A phenylalanine in the C-terminal tail of the target, a plasmid stabilization system protein from Burkholderiales, is the most distinctive residue of this site. It follows a helix that mixes leucines with charged side chains. The binder is a nanobody (VHH), numbered sequentially along its chain and not by an antibody scheme. All structures and effects on binding here are computed from a predicted interface, not measured.

Target: MKTVFLDPVRQDLQDFRRYVINKFGGTAWKATRDKIADAVADIEASPRKGATPPELVDFRMTGYYEVVSGTNRIIYKVDDDTIYVHLVVDTRSDLEDILARRLFRI

Starting nanobody: EVQLVESGGGLVQPGGSLTLSCAASGFTSSKGIMAWYRQAPGKKRELVAAISPRGKALYMDSVKGRFTISRDNAKNSVYLQMNSLRAEDTAVYYCARSGDSIFGALSWGQGTLVTVSS

Computed backbone of the complex, before any changes:
């Protein structure tokens, strides 16, 4: 299995990295990054065992899976032998609001 | 395939009101995120308002308090109530609907012209 982080997600992760380092320090970021890496490894081992994000079903966006890594939801699709990460968001965030703003670029 | 058909555009005086309607037809769906965009001559198309399947609405700042987006999922329709219209609201208004993926292309209607002029 191969994992691809889509370009908007890579940018989100760089912004998140800056935030975590500035507020909590580099050790906190390393721990967060390691948790995300462990979650990706688990996804690669069993890609279709992730939960279905209920917000995306409501939006008629099917074929998505999620896993939780610390306080982050990792939302992805599987196509052939490739995992495409579409979102990494805080578990406390309003995903409907994030989706609407992302889709319509508000 | 989804077809979006806007209606309700026309000529209105400043301070007036107009209701735009957009009917979705084809396979489905009343469950996507629906939006209104507008494009004034020589300008880029811009988002006016969006509404989730559960009715959560978002607005651009310049229309907050004047425009109301709503939807009727049973009729596969979305509406834009425009009040306190100004000359700068003059544009072709387009209905849009989200596809089936986070980064998928939007579906667009053909547009309806709104002209605000004395």
């Amino acid at each position: 299995m191969k994992t691809v982080f889509l370009d908007p997600v890579r940018q989100d992760l760089q912004d998140f990295r800056r935030y975590v380092i500035n507020k909590f320090g580099g050790t906190a970021w390393k721990a967060t990054r390691d948790k995300i890496a462990d979650a990706v490894a688990d996804i690669e081992a069993s890609p279709r065992k992730g939960a279905t994000p209920p917000e995306l079903v409501d939006f008629r966006m099917t074929g998505y899976y999620e896993v939780v890594s610390g306080t982050n939801r990792i939302i992805y699709k599987v196509d052939d032998d490739t995992i495409y990460v579409h979102l990494v968001v805080d578990t406390r965030s309003d995903l409907e609001d994030i989706l609407a703003r992302r889709l319509f670029r508000i | 395939e989804v077809q979006l058909v806007e209606s309700g555009g026309g000529l209105v005086q400043p301070g007036g009101s107009l209701t735009l309607s957009c009917a979705a037809s084809g396979f489905t769906s009343s469950k996507g995120i629906m939006a209104w965009y507008r494009q004034a001559p020589g300008k880029k198309r811009e988002l006016v308002a969006a509404i989730s399947p559960r009715g959560k609405a978002l607005y651009m700042d310049s229309v907050k308090g004047r425009f109301t987006i709503s939807r009727d999922n049973a009729k596969n329709s979305v509406y834009l109530q425009m009040n306190s219209l100004r000359a700068e609201d003059t544009a072709v208004y387009y209905c849009a609907r989200s596809g089936d993926s986070i980064f998928g292309a939007l579906s667009w209607g053909q547009g309806t012209l709104v002209t605000v002029s004395s």

Each mutant is built on and compared with the reference, the best design so far. The first reference is the starting nanobody, which has no reliable predicted placement on the target.

K31R+D100G+S101E gives a predicted gain and becomes the reference. The nanobody now settles on the target, with E101 in CDR3 forming a salt bridge to target K77 and a hydrogen bond to target Y64. Binder R31 in CDR1 and G100 in CDR3 only graze the target around R60. Glutamate plausibly reaches partners that serine cannot, but the three edits share the credit.

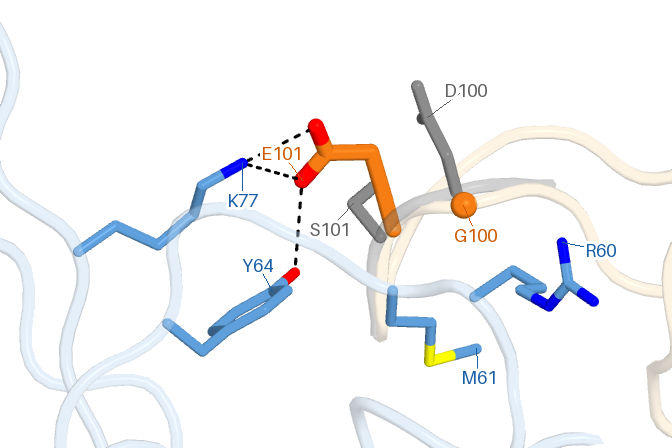
S101E and D100G beside target R60, M61, Y64 and K77, with old side chains in gray, new ones in orange and target residues in blue. In every panel, a dashed line is a polar contact in that particular model; the description keeps to bonds found in a majority of the models.

P53A+F103P ranks worse. In the reference, P53 in CDR2 rests on target F59, and F103 in CDR3 sits among target L6, P8, H86 and R102. The mutant cannot be placed with confidence. Losing the aromatic ring and constraining the CDR3 backbone could be responsible, as could the smaller side chain at 53.

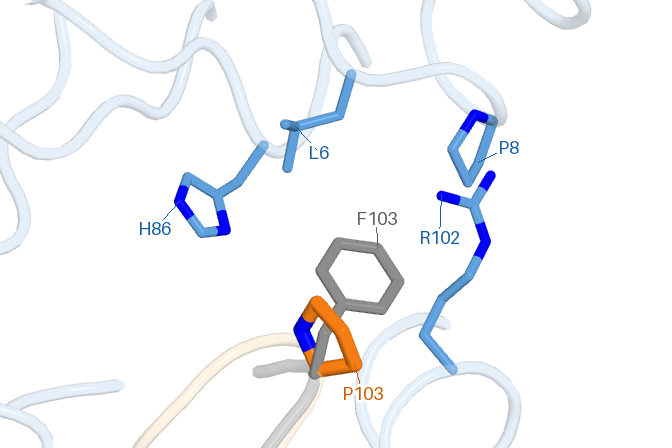
F103P with target L6, P8, H86 and R102.

With I102W+F103Y, the modelled interaction gets weaker. Binder I102 in CDR3 normally fits against target Y64, L87 and L99 while its backbone hydrogen-bonds to Y64. Tryptophan may be too bulky for that space, but the mutant has no dependable pose and the two edits cannot be separated.

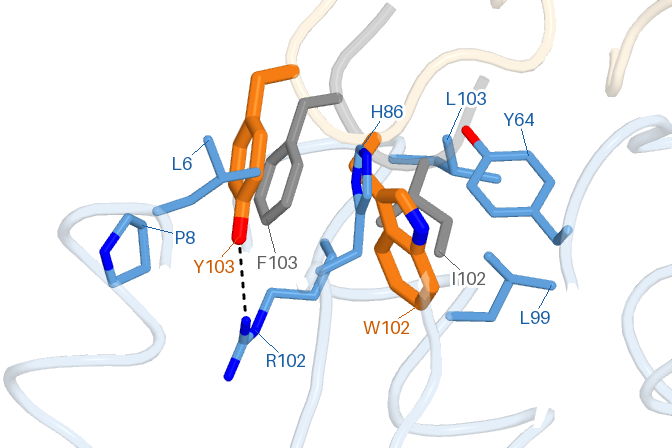
I102W and F103Y among target L6, P8, Y64, H86, L99, R102 and L103.

R31K+L58S+G100P is computed to be unfavorable. The binding mode becomes uncertain, leaving only the old contacts as a guide. Serine removes the CDR2 leucine that lies against target R101 and F104, and proline stiffens a flexible point in CDR3. Either might matter more than the return to lysine at the lightly engaged position 31.

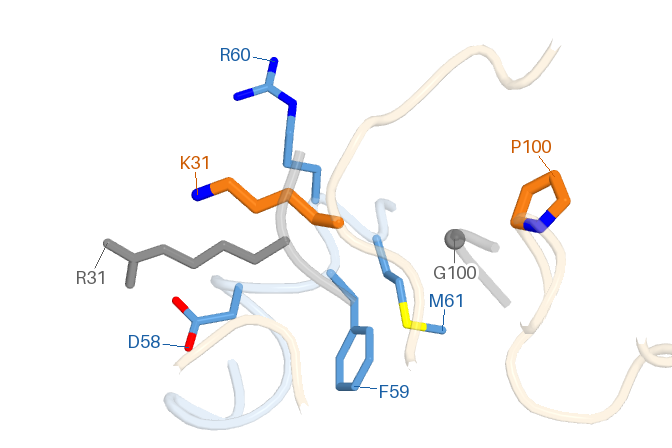
R31K and G100P near target D58, F59, R60 and M61.

R31Y+R54H+S98Y brings a predicted loss. Binder R54 in CDR2 makes a salt bridge with target D58 and leans on target E96, an acidic setting that probably suits the shorter, mostly neutral histidine less well. Two large rings also arrive at positions that had little contact, and no clear pose emerges.

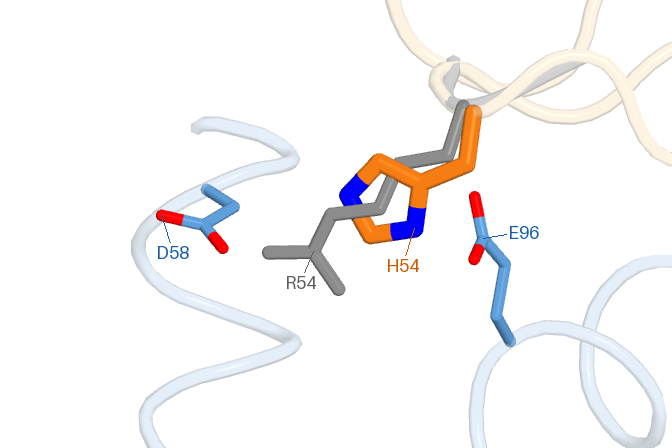
R54H overlaid on the reference pose, with target D58 and E96.

S98N leaves the ranking about the same and is not carried forward. In CDR3, the serine only brushes target M61, whereas asparagine reaches target L103. Elsewhere, binder S52 picks up target F59 while binder I33 loses target A100, so the changes may offset one another.

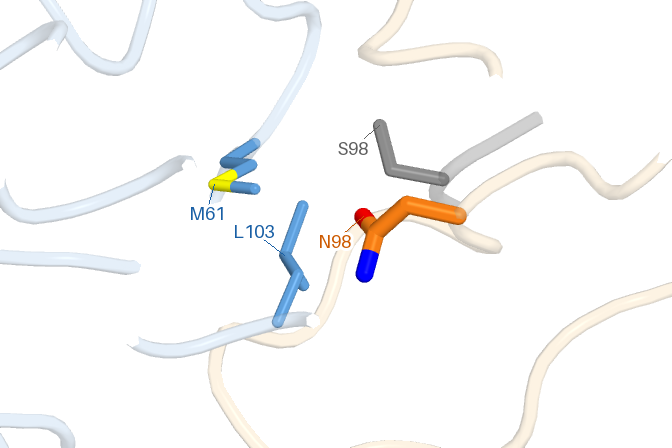
S98N with target M61 and L103.

A50M makes no appreciable difference to predicted binding, and the reference stands. The CDR2 alanine scarcely reaches target F104, while methionine lies against both A100 and F104. Binder I33 loses its contact with target L103, however, suggesting that the extra bulk mostly redistributes the packing.

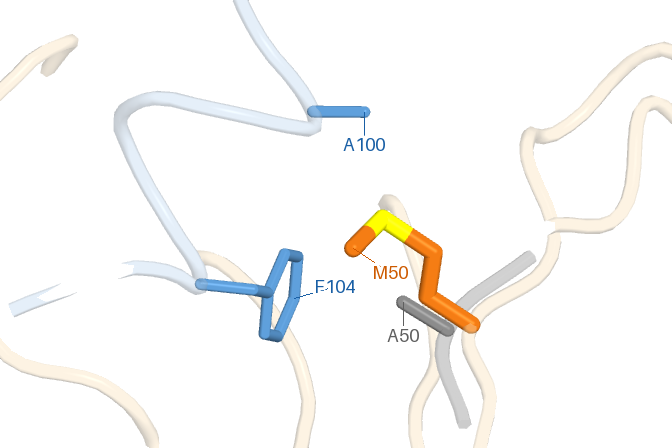
A50M beside target A100 and F104.

S52N+R54K+F103E ranks about level with the reference and is set aside. Binder position 52 trades a hydrogen bond with target E96 for contact with F59, and K54 preserves the salt bridge to target D58. Binder E103 gives up target L6 and P8 but hydrogen-bonds to H86 and pairs with the charge of R102. Binder Y37 also gains a hydrogen bond to the target F104 backbone, and binder I102 meets target L56. The new contacts may compensate for the lost ring.

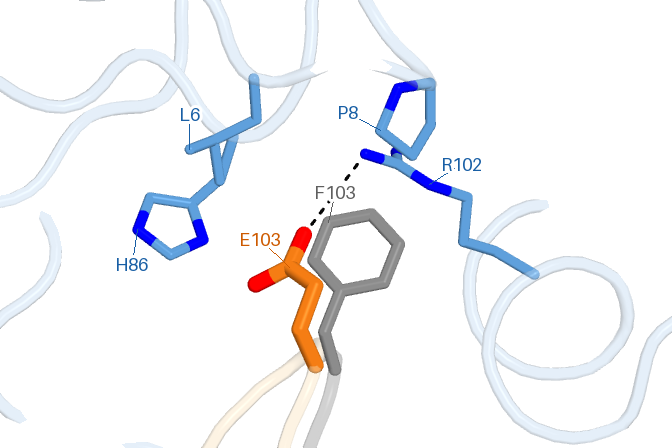
F103E with target L6, P8, H86 and R102.

For R31H+I102H, the predicted loss is large. Histidine puts a polar ring where binder I102 meets the hydrophobic side chains of target Y64, L87 and L99, and the nanobody no longer docks convincingly. That mismatch seems the likelier cause, since binder R31 makes so little contact, although it is not tested alone.

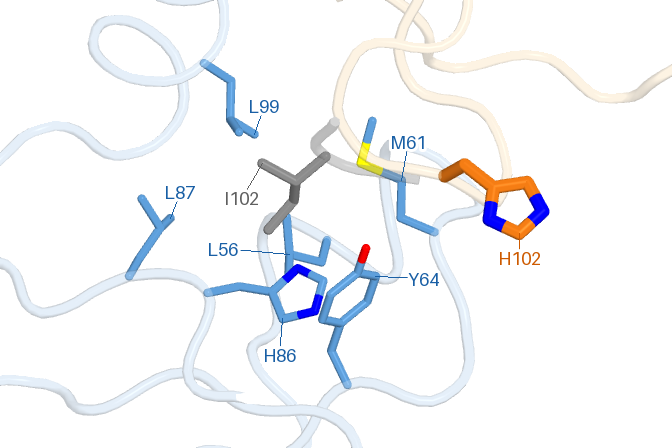
I102H overlaid on the reference pose, among target L56, M61, Y64, H86, L87 and L99.

P53Y+G99K weakens the modelled interaction. Tyrosine replaces the compact proline against target F59, and lysine replaces a CDR3 glycine that just skims target M61. Both could crowd the interface or reshape their loops, but there is no trustworthy pose to show it.

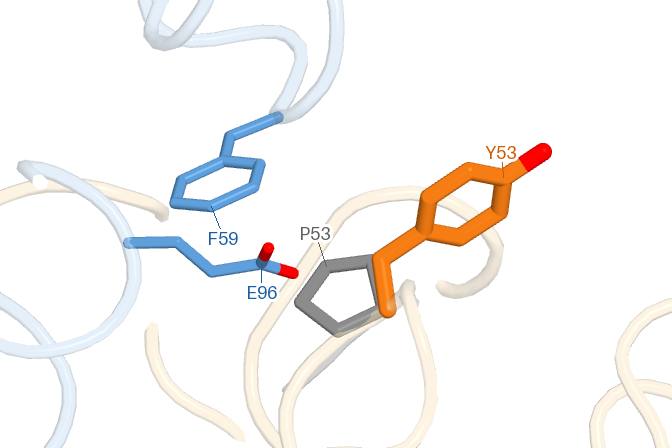
P53Y overlaid on the reference pose, with target F59 and E96.

P53Y+K56H+L58Y ranks far worse. In the reference, binder K56 in CDR2 forms salt bridges with target D94 and D97, and binder L58 covers target R101 and F104. The mutant's placement is unresolved. Histidine would be a poor substitute for lysine between two aspartates, which may add to any cost of the two tyrosines.

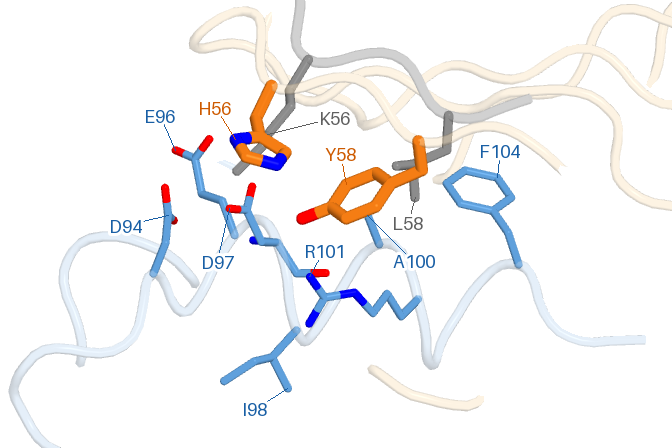
L58Y and K56H near target D94, E96, D97, A100, R101 and F104.

R54K+K56Y+E101L is computed to be strongly unfavorable. It removes the charges that pair binder K56 with target D94 and D97 and binder E101 with target K77, and no reliable complex is predicted. Because R54K keeps its salt bridge in an earlier mutant, the two neutralizing edits are the more plausible causes.

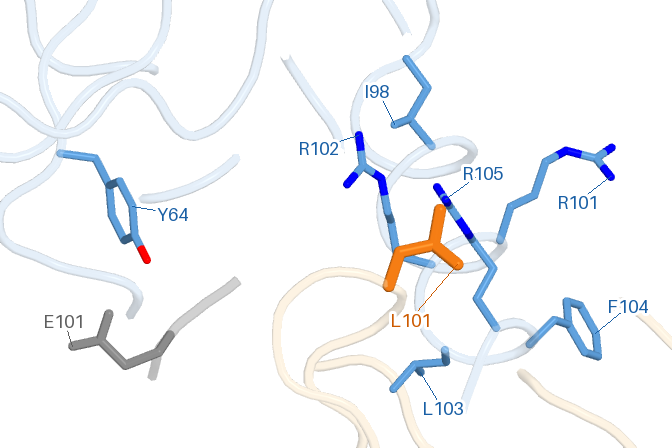
E101L overlaid on the reference pose, with target Y64, I98 and R101 through R105.

I33F produces a large predicted gain and is carried into the reference. The CDR1 isoleucine contacts target L99, A100 and L103. Phenylalanine keeps these and extends to target F59, E96 and F104, so its broad ring appears to fill a mostly hydrophobic surface that isoleucine only partly covers. Nearby, binder S29 now touches target R60, and binder R31 forms a salt bridge with target D58 and a hydrogen bond to its backbone. Here the credit belongs to a single edit.

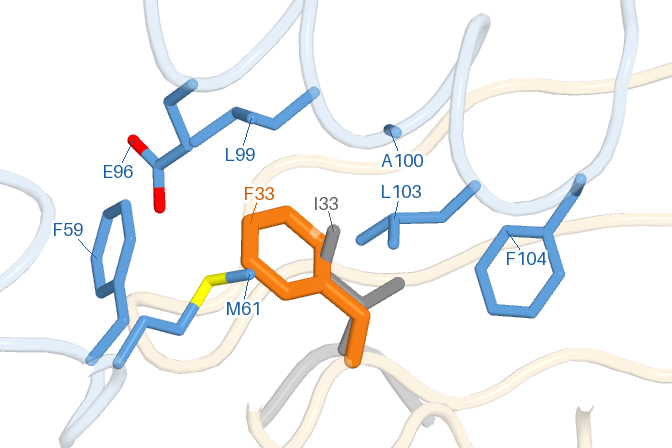
I33F among target F59, M61, E96, L99, A100, L103 and F104.

S52N on its own ranks worse than this new reference. Asparagine still hydrogen-bonds to target E96, but binder F33 and R54 stop packing against that glutamate. R54 gains a salt bridge to it, while binder R31 loses the one to target D58. The larger side chain seems to disturb its neighbors, a cost that may be absent or masked in the earlier mutant, which has I33 and two other edits.

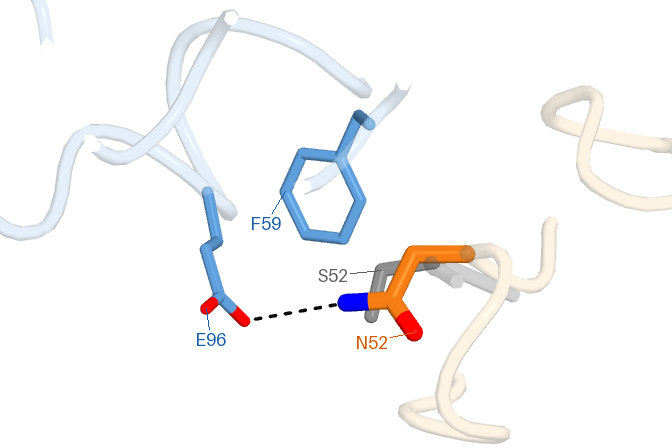
S52N with target F59 and E96.

The modelled interaction gets weaker with S98G+I102A. Binder A102 is left with only a glancing contact on target Y64, losing the backbone hydrogen bond and the packing on L87 and L99. Glycine at 98 largely lets go of target L103. Binder F103 takes up target L87 and L99 at the expense of L6, as if moving into the vacancy, and the binder's S29 contact and R31 salt bridge also disappear. Too little side-chain volume is a reasonable explanation.

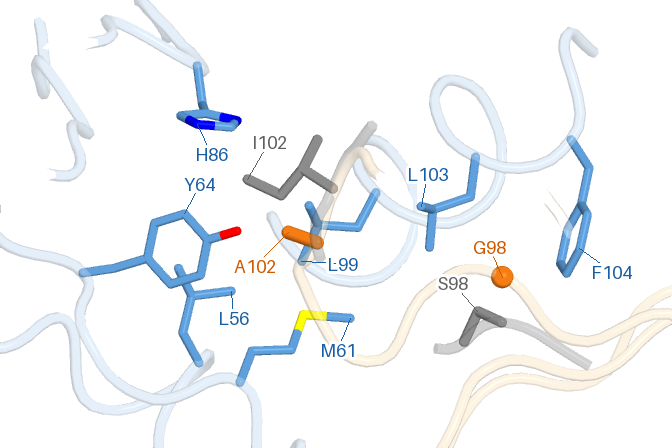
I102A and S98G with target L56, M61, Y64, H86, L99, L103 and F104.

S98N+F103Y is computed to be favorable and becomes the reference. Binder Y103 retains the ring contacts with target L6, P8, H86 and R102, and adds hydrogen bonds to R102 and the H86 backbone. Binder N98 touches target F104 as well as L103. Binder R54 and K56 gain interactions with target E96, and I102 with target L103, while the binder's S29 contact and R31 salt bridge are lost. S98N alone is neutral before F33 is present, which points toward the tyrosine without isolating it. The result also suggests that tryptophan is the obstacle in I102W+F103Y.

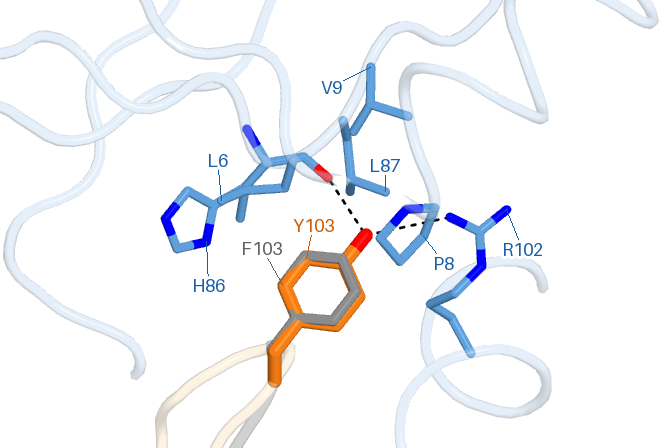
F103Y with target L6, P8, V9, H86, L87 and R102.

The best design overall is this reference, which carries K31R+I33F+S98N+D100G+S101E+F103Y. It ranks far better than the start, and its interface is predicted with moderate confidence.

Final nanobody: EVQLVESGGGLVQPGGSLTLSCAASGFTSSRGFMAWYRQAPGKKRELVAAISPRGKALYMDSVKGRFTISRDNAKNSVYLQMNSLRAEDTAVYYCARNGGEIYGALSWGQGTLVTVSS

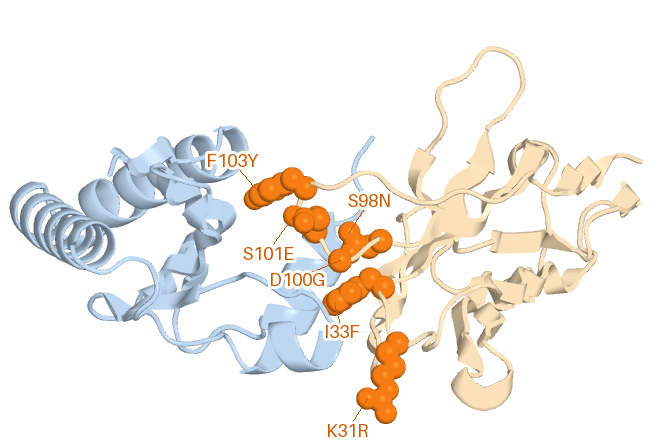
The final complex, with the target in pale blue, the binder in pale orange and side chains that differ from the start as orange spheres.

The predictions favor a binder that covers the hydrophobic face of the target's C-terminal helix and tail. An aromatic ring at binder position 33 has the clearest support, spanning target F59, L99, A100, L103 and F104. Binder A35, Y37, L47, A50, N98 and L106 complete the enclosure of F104. In CDR3, they favor a medium-sized aliphatic residue at 102 against target Y64, L87 and L99, and a side chain at 103 that can both pack and make polar bonds at target H86 and R102, as tyrosine does.

Around this core, the favored designs match the target's charges: a basic residue at binder 54 for target D58 and E96, lysine at 56 for target D94, and glutamate at 101 for target K77. They also keep the compact S52 and P53 and the hydrophobic L58 in CDR2. The changes to avoid, mostly inferred from combined edits, are neutralizing those charges, enlarging 52 or 53, putting proline at 100 or 103, and making 102 tiny, polar or very bulky.